Side-chain swaps in a minibinder against a bacterial acetyltransferase

Target, a bacterial acetyltransferase: MIRKFKETDLNSIMKLWLETNISAHDFIDEKYWRSNYEKVREMMPKATIYVYEDNSIKGFTGLSGNYIAGIFVEADSQSKGIGKALLDYIKGINEELILHVL

Starting binder: EDAILNFNADDDDVARIVAYALGLDADDLFDFDDYFRLLYMYRENDGDVDTYEVIFEDEDGDLYFLTFEVYDDGRAEIRELRIRIR

Modelled complex:
Amino acid sequence: MIRKFKETDLNSIMKLWLETNISAHDFIDEKYWRSNYEKVREMMPKATIYVYEDNSIKGFTGLSGNYIAGIFVEADSQSKGIGKALLDYIKGINEELILHVL
Amino acid sequence: EDAILNFNADDDDVARIVAYALGLDADDLFDFDDYFRLLYMYRENDGDVDTYEVIFEDEDGDLYFLTFEVYDDGRAEIRELRIRIR
Repeated sequence: MIRKFKETDLNSIMKLWLETNISAHDFIDEKYWRSNYEKVREMMPKATIYVYEDNSIKGFTGLSGNYIAGIFVEADSQSKGIGKALLDYIKGINEELILHVL
Repeated sequence: EDAILNFNADDDDVARIVAYALGLDADDLFDFDDYFRLLYMYRENDGDVDTYEVIFEDEDGDLYFLTFEVYDDGRAEIRELRIRIR
């Protein structure tokens, strides 16, 4: 089920953000990601965030207007269409989506 | 940072580049029976980089506009992904 972010979700999505990045970059020292944690945590409530919840939060996406800030999926829940579900959800509430790198 | 050695605009290339732009595994975004239709491709070589502008249509009729660069080593840099929902 996809729903809007609640302030009480912040710890859960930060855990997912951290775990996803550590898992994806296994030869990078874990301390690198932990050093950016507080900066990212400060920025999260300023974005529009939707979460995919199935007993627990399995993924999330962030928007700034119609710009996609990111889509994140729990490593153990990958290949189950969660990324597609998140993208399809934000397609349903926007007429155009933009991801601009740089 | 992952290498994209040759872009042929087939369904596999489309899935990879869209997933790459979004930072997802292609398996999270598409499955094997998804289809894309190439509507437009422009390619320009400028020394050791190819610059692409491509437009795809998915099965729902949504349009994907991509601008990206592919370097001689296969590295790709996504400049813009725009999705028009219809």

All structures and binding outcomes here are computed predictions, not measurements.

Step 1. Q: Binder loop residue I85 rests against target K91, E95, E96 and L97, with a backbone hydrogen bond to E95. Might the I85A variant be expected to bind more poorly? A: Yes, poorer binding is expected. The variant cannot be placed reliably on the target, perhaps because alanine lacks the shape to fill isoleucine's niche. The starting binder remains the working design, the one each step builds on.

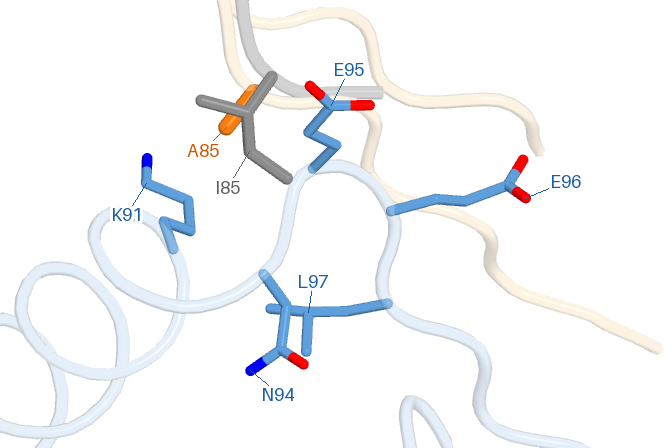
I85A near target K91, N94, E95, E96 and L97, with the old side chain gray, the new one orange and target residues blue. These views use one predicted model apiece and draw its polar contacts as dashes; the text follows the consensus of the predictions, so the two can differ.

Step 2. Q: R84, on the binder's fourth strand, forms a salt bridge with target E96. What's the predicted binding verdict on R84E? A: Indifferent: no real change, and the swap is not kept. The bridge is gone and the glutamate only grazes target E95, which suggests this charge pair contributes little.

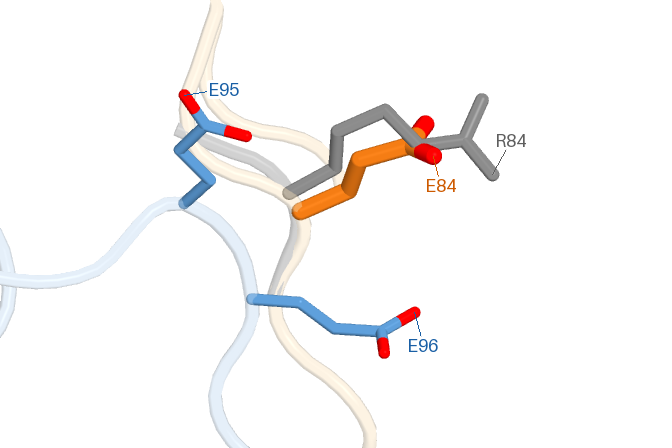
R84E beside target E95 and E96.

Step 3. Q: I85L puts an isomer in place of the isoleucine lying against target K91, E95, E96 and L97. Claim: this variant and the working design should bind about equally. True or false? A: False; the variant is predicted to bind far worse and is dropped. No dependable bound arrangement emerges. Both side chains are hydrophobic and equal in size, so isoleucine's branching near the backbone probably matters.

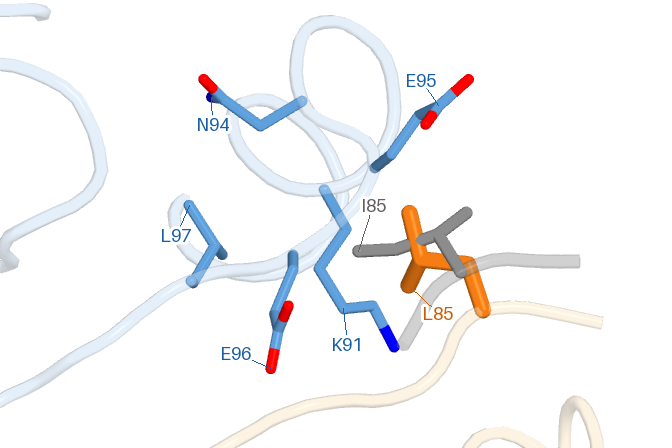
I85L with target K91 and N94 through L97.

Step 4. Q: D62, on the binder's third strand, makes a salt bridge to target K91. Where does D62N land relative to the working design? A: Far below it in predicted binding, so it is discarded. Its position on the target is uncertain. Asparagine keeps roughly aspartate's shape but is neutral, pointing to a need for negative charge beside this lysine.

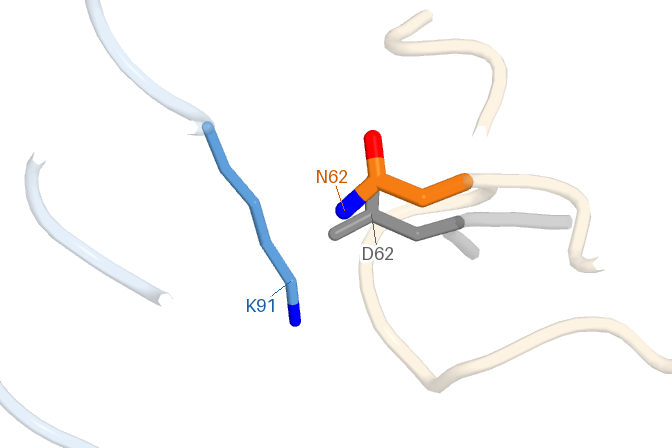
D62N beside target K91.

Step 5. Q: R37, on the binder's first strand, has no lasting contact with the target. What does R37D do to predicted affinity? A: Nothing meaningful; it holds steady, and R37 stays. Aspartate does not engage the target either, which likely explains why the charge reversal is tolerated.

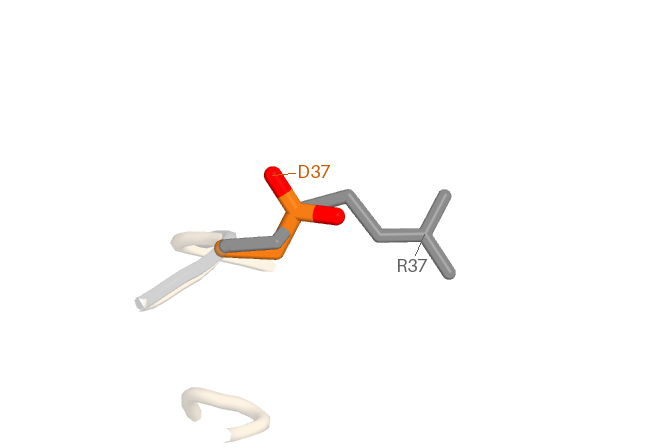
R37D, with no target residue near enough to draw.

Step 6. Q: Binder loop residue L24 nestles against target I71, V73 and G83. With L24Y, would the binder be expected to hold on more firmly? A: No, far less firmly, and L24 stays. The modelled complex is too uncertain to read contacts from. A large ring with a polar tip may fit this nonpolar patch poorly.

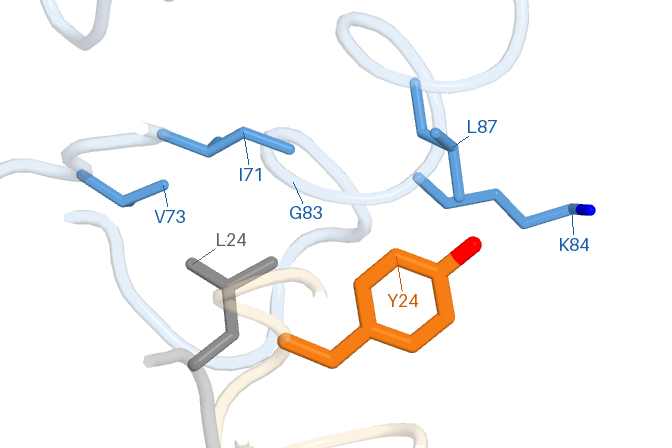
L24Y laid onto the earlier design's pose, with target I71, V73, G83, K84 and L87.

Step 7. Q: I85S puts a small polar residue where isoleucine meets target K91, E95, E96 and L97. Might this variant be expected to bind more poorly? A: Yes, poorer binding is expected, and the swap is set aside. No clear binding mode appears. Like alanine and leucine, serine presumably cannot reproduce isoleucine's fit.

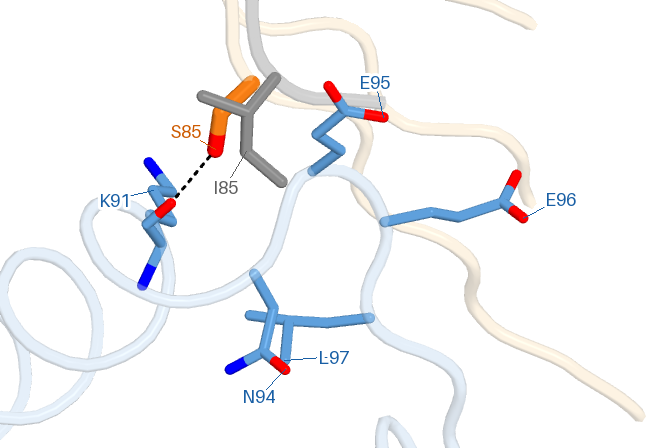
I85S with target K91 and N94 through L97.

Step 8. Q: R79, on the binder's fourth strand, shares a backbone hydrogen bond with target V101. What's the predicted binding verdict on R79F? A: Favorable: stronger binding, and R79F joins the working design. The same hydrogen bond persists, so the contacts do not explain the gain. Phenylalanine favors strands and may better suit the hydrophobic end of the target chain.

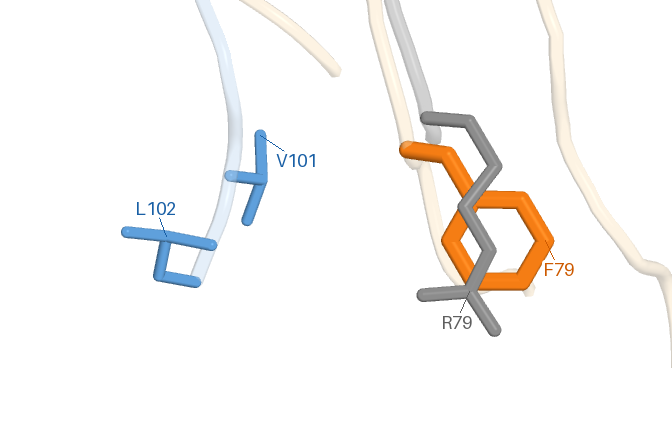
R79F beside target V101 and L102.

Step 9. Q: Binder loop residue L29 leans on G83 and L87 in a target helix. Claim: the L29Y variant and the working design should bind about equally. True or false? A: False; the variant is predicted to bind far worse and is dropped. It finds no trustworthy placement. Tyrosine's rigid ring may sit less snugly than leucine against the helix.

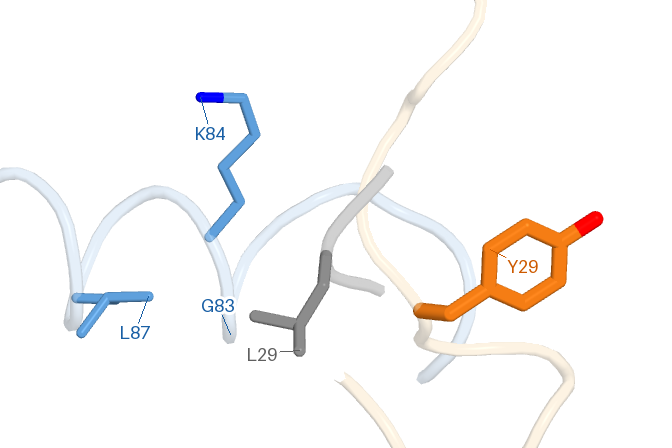
L29Y near target G83, K84 and L87.

Step 10. Q: V14, in the binder's first helix, makes no consistent target contact. Where does V14L land relative to the working design? A: Above it in predicted binding, and the swap is kept. L14 also stays off the target, but binder L22 now meets target I71, while binder D28 loses a hydrogen bond to the backbone of target K80. The benefit is probably indirect: leucine suits helices better than valine and may adjust how this one sits.

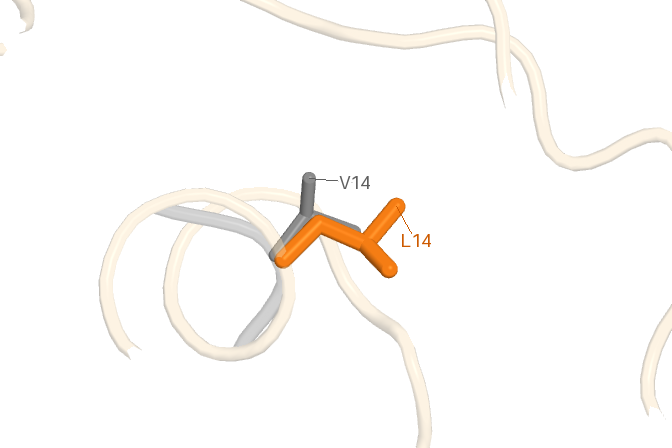
V14L, with no target residue close enough to show.

Step 11. Q: With V14L in place, binder L29 still lies against target G83 and L87. What does L29Y now do to predicted affinity? A: Lowers it, so L29 stays. Tyrosine touches target L87 but not G83, which binder L24 picks up. Losses in both backgrounds suggest that leucine better matches the shallow surface over the glycine.

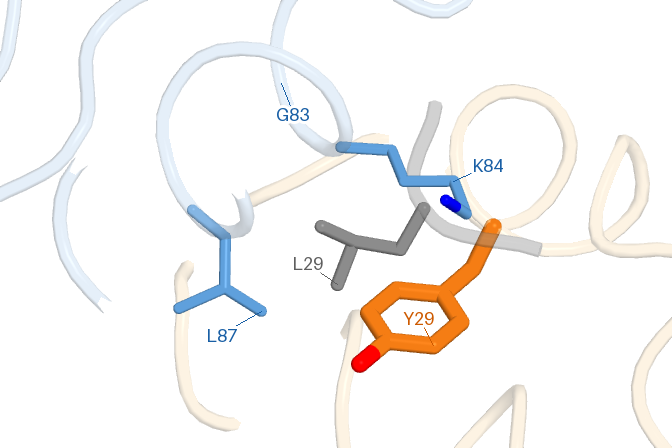
L29Y in this step, with target G83, K84 and L87.

Step 12. Q: L81, on the binder's fourth strand, pairs with target L99 through a backbone hydrogen bond. With L81V, would the binder be expected to hold on more firmly? A: No, far less firmly, and the swap is discarded. The bond survives, but binder D27 and L29 lose touch with target S79 and G83 respectively, while binder E1 reaches target F27 and binder L22 reaches target L99. The shorter side chain may shift the binder's packing and unseat its loop.

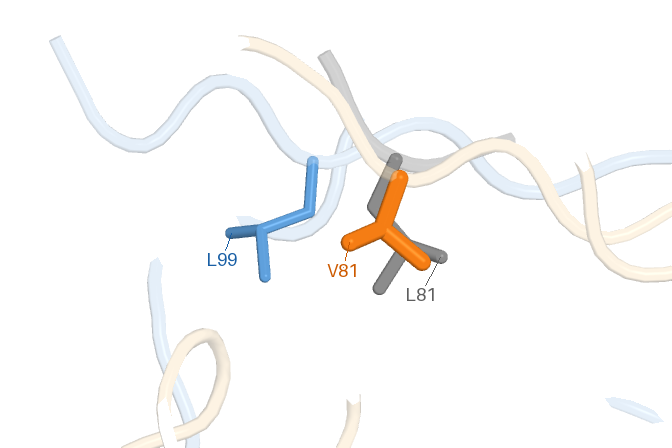
L81V beside target L99.

Step 13. Q: R82, on the same binder strand, lies across target E96 and I98 and forms a salt bridge with E96. Might the R82E variant be expected to bind more poorly? A: Yes, far poorer binding is expected, and R82 stays. The glutamate sits against target E96, likely repelling it, and no longer reaches I98. Binder E80 also loses its hydrogen bond to target H100.

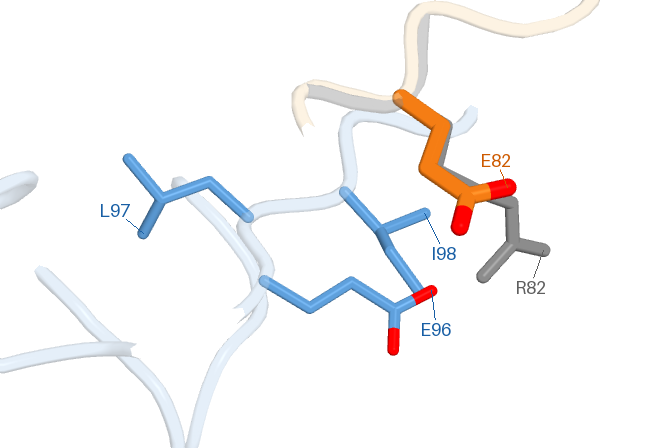
R82E with target E96, L97 and I98.

Step 14. Q: Binder loop residue D25 only brushes target Q78 and S79. What's the predicted binding verdict on D25V? A: Unfavorable: much weaker binding, so it is not kept. The variant has no reliable docked position, and such light contacts do not explain the loss. Aspartate may support a loop shape that valine adopts poorly.

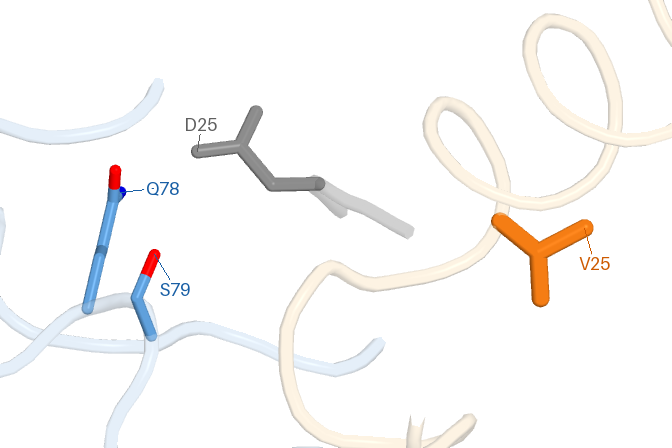
D25V laid onto the earlier design's pose, with target Q78 and S79.

Step 15. Q: R82K replaces the arginine that touches target I98 and pairs with target E96. Claim: this variant and the working design should bind about equally. True or false? A: True, about equally in the prediction, and R82 stays. Lysine touches both residues without forming the salt bridge. A long, positive side chain therefore seems sufficient, even without that bridge.

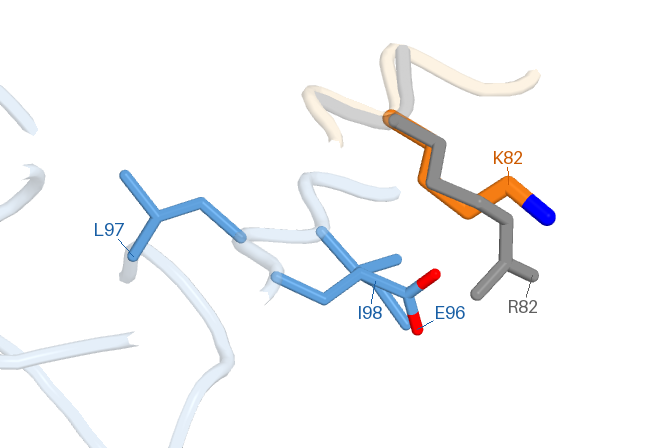
R82K with target E96, L97 and I98.

Step 16. Q: Binder loop residue D28 touches target Q78 and hydrogen bonds to the backbones of S79 and K84, while binder I85 sits against target K91 and E95 through L97. Where does D28S with I85S land relative to the working design? A: Below it in predicted binding; neither swap is kept. S28 retains only the backbone bond to target K84. S85 keeps the backbone bond to target E95 and adds a hydrogen bond to the backbone of K91, and binder I83 gains contact with target L87 and K91. The lost side-chain contacts probably outweigh these gains. I85S alone was unfavorable earlier, but the share of D28S is unknown.

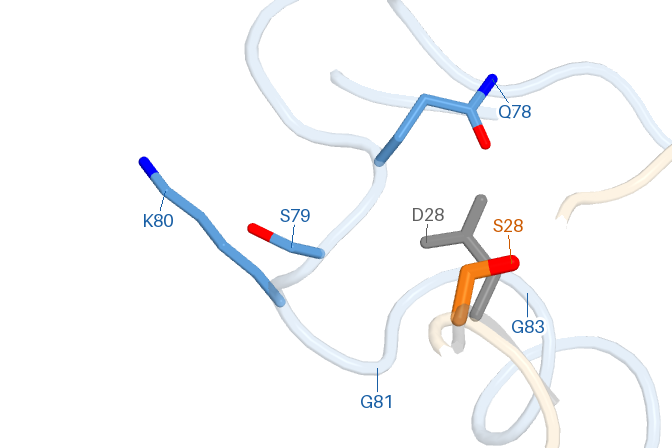
D28S with target Q78, S79, K80, G81 and G83.

Step 17. Q: In the current model, binder F79 only skims target L99, H100 and V101, and binder I85 rests against target K91 and E95 through L97. What do F79Q and I85H together do to predicted affinity? A: They lower it, and both are dropped. Q79 skims the same residues. H85 keeps only the contact with target K91 and the backbone bond to E95, while binder I83 gains target L87. Losing isoleucine's fit is a plausible cause, but the swaps cannot be separated.

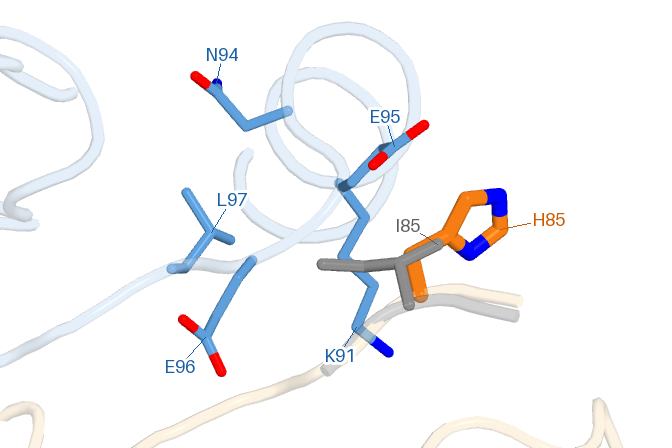
I85H with target K91 and N94 through L97.

Step 18. Q: E1, at the binder's tip, lightly touches target A24, and Y40, on the binder's first strand, has no regular target contact. With E1Q and Y40R, would the binder be expected to hold on more firmly? A: Yes, more firmly, and both join the working design. Neither new residue keeps contact with the target, so the contacts offer no explanation and neither swap can be credited alone. Making a very acidic binder less negative may help.

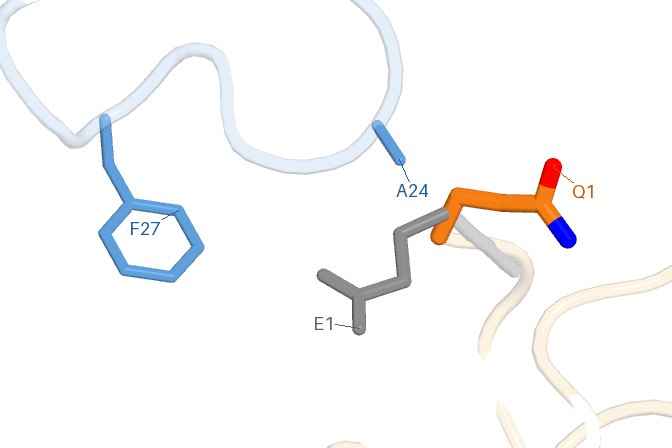
E1Q near target A24 and F27.

The best design overall carries E1Q, V14L, Y40R and R79F. It is predicted to bind far better than the start, with a confidently modelled interface.

Final binder: QDAILNFNADDDDLARIVAYALGLDADDLFDFDDYFRLLRMYRENDGDVDTYEVIFEDEDGDLYFLTFEVYDDGRAEIFELRIRIR

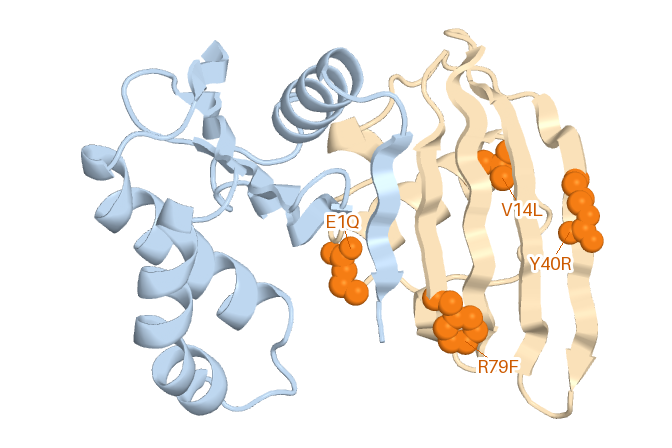
The whole final complex, with the target pale blue, the binder pale orange and side chains that differ from the start as orange spheres.

The predictions favor a binder strand that pairs along the target's last strand, with the backbones of binder F79, L81, I83 and I85 bonded to target V101, L99, L97 and E95. Side chains matter along this stretch too. The favored ones are phenylalanine at 79, which touches target L102 in the final model, leucine at 81, arginine or lysine at 82 facing target E96, and isoleucine at 85.

They also favor leucines at binder 24 and 29, against target I71 and the G83 and L87 surface, in a loop that keeps D25 and hydrogen bonds to the target through D28. Target K91 calls for negative charge at binder 62, and is also met by binder D58 and Y64. Away from direct contact, leucine at binder 14 and the pairing of Q1 with R40 improve predicted binding.

In the binder, the predictions argue against tyrosine at 24 or 29, valine at 25 or 81, asparagine at 62, glutamate at 82, and alanine, serine or even leucine at 85.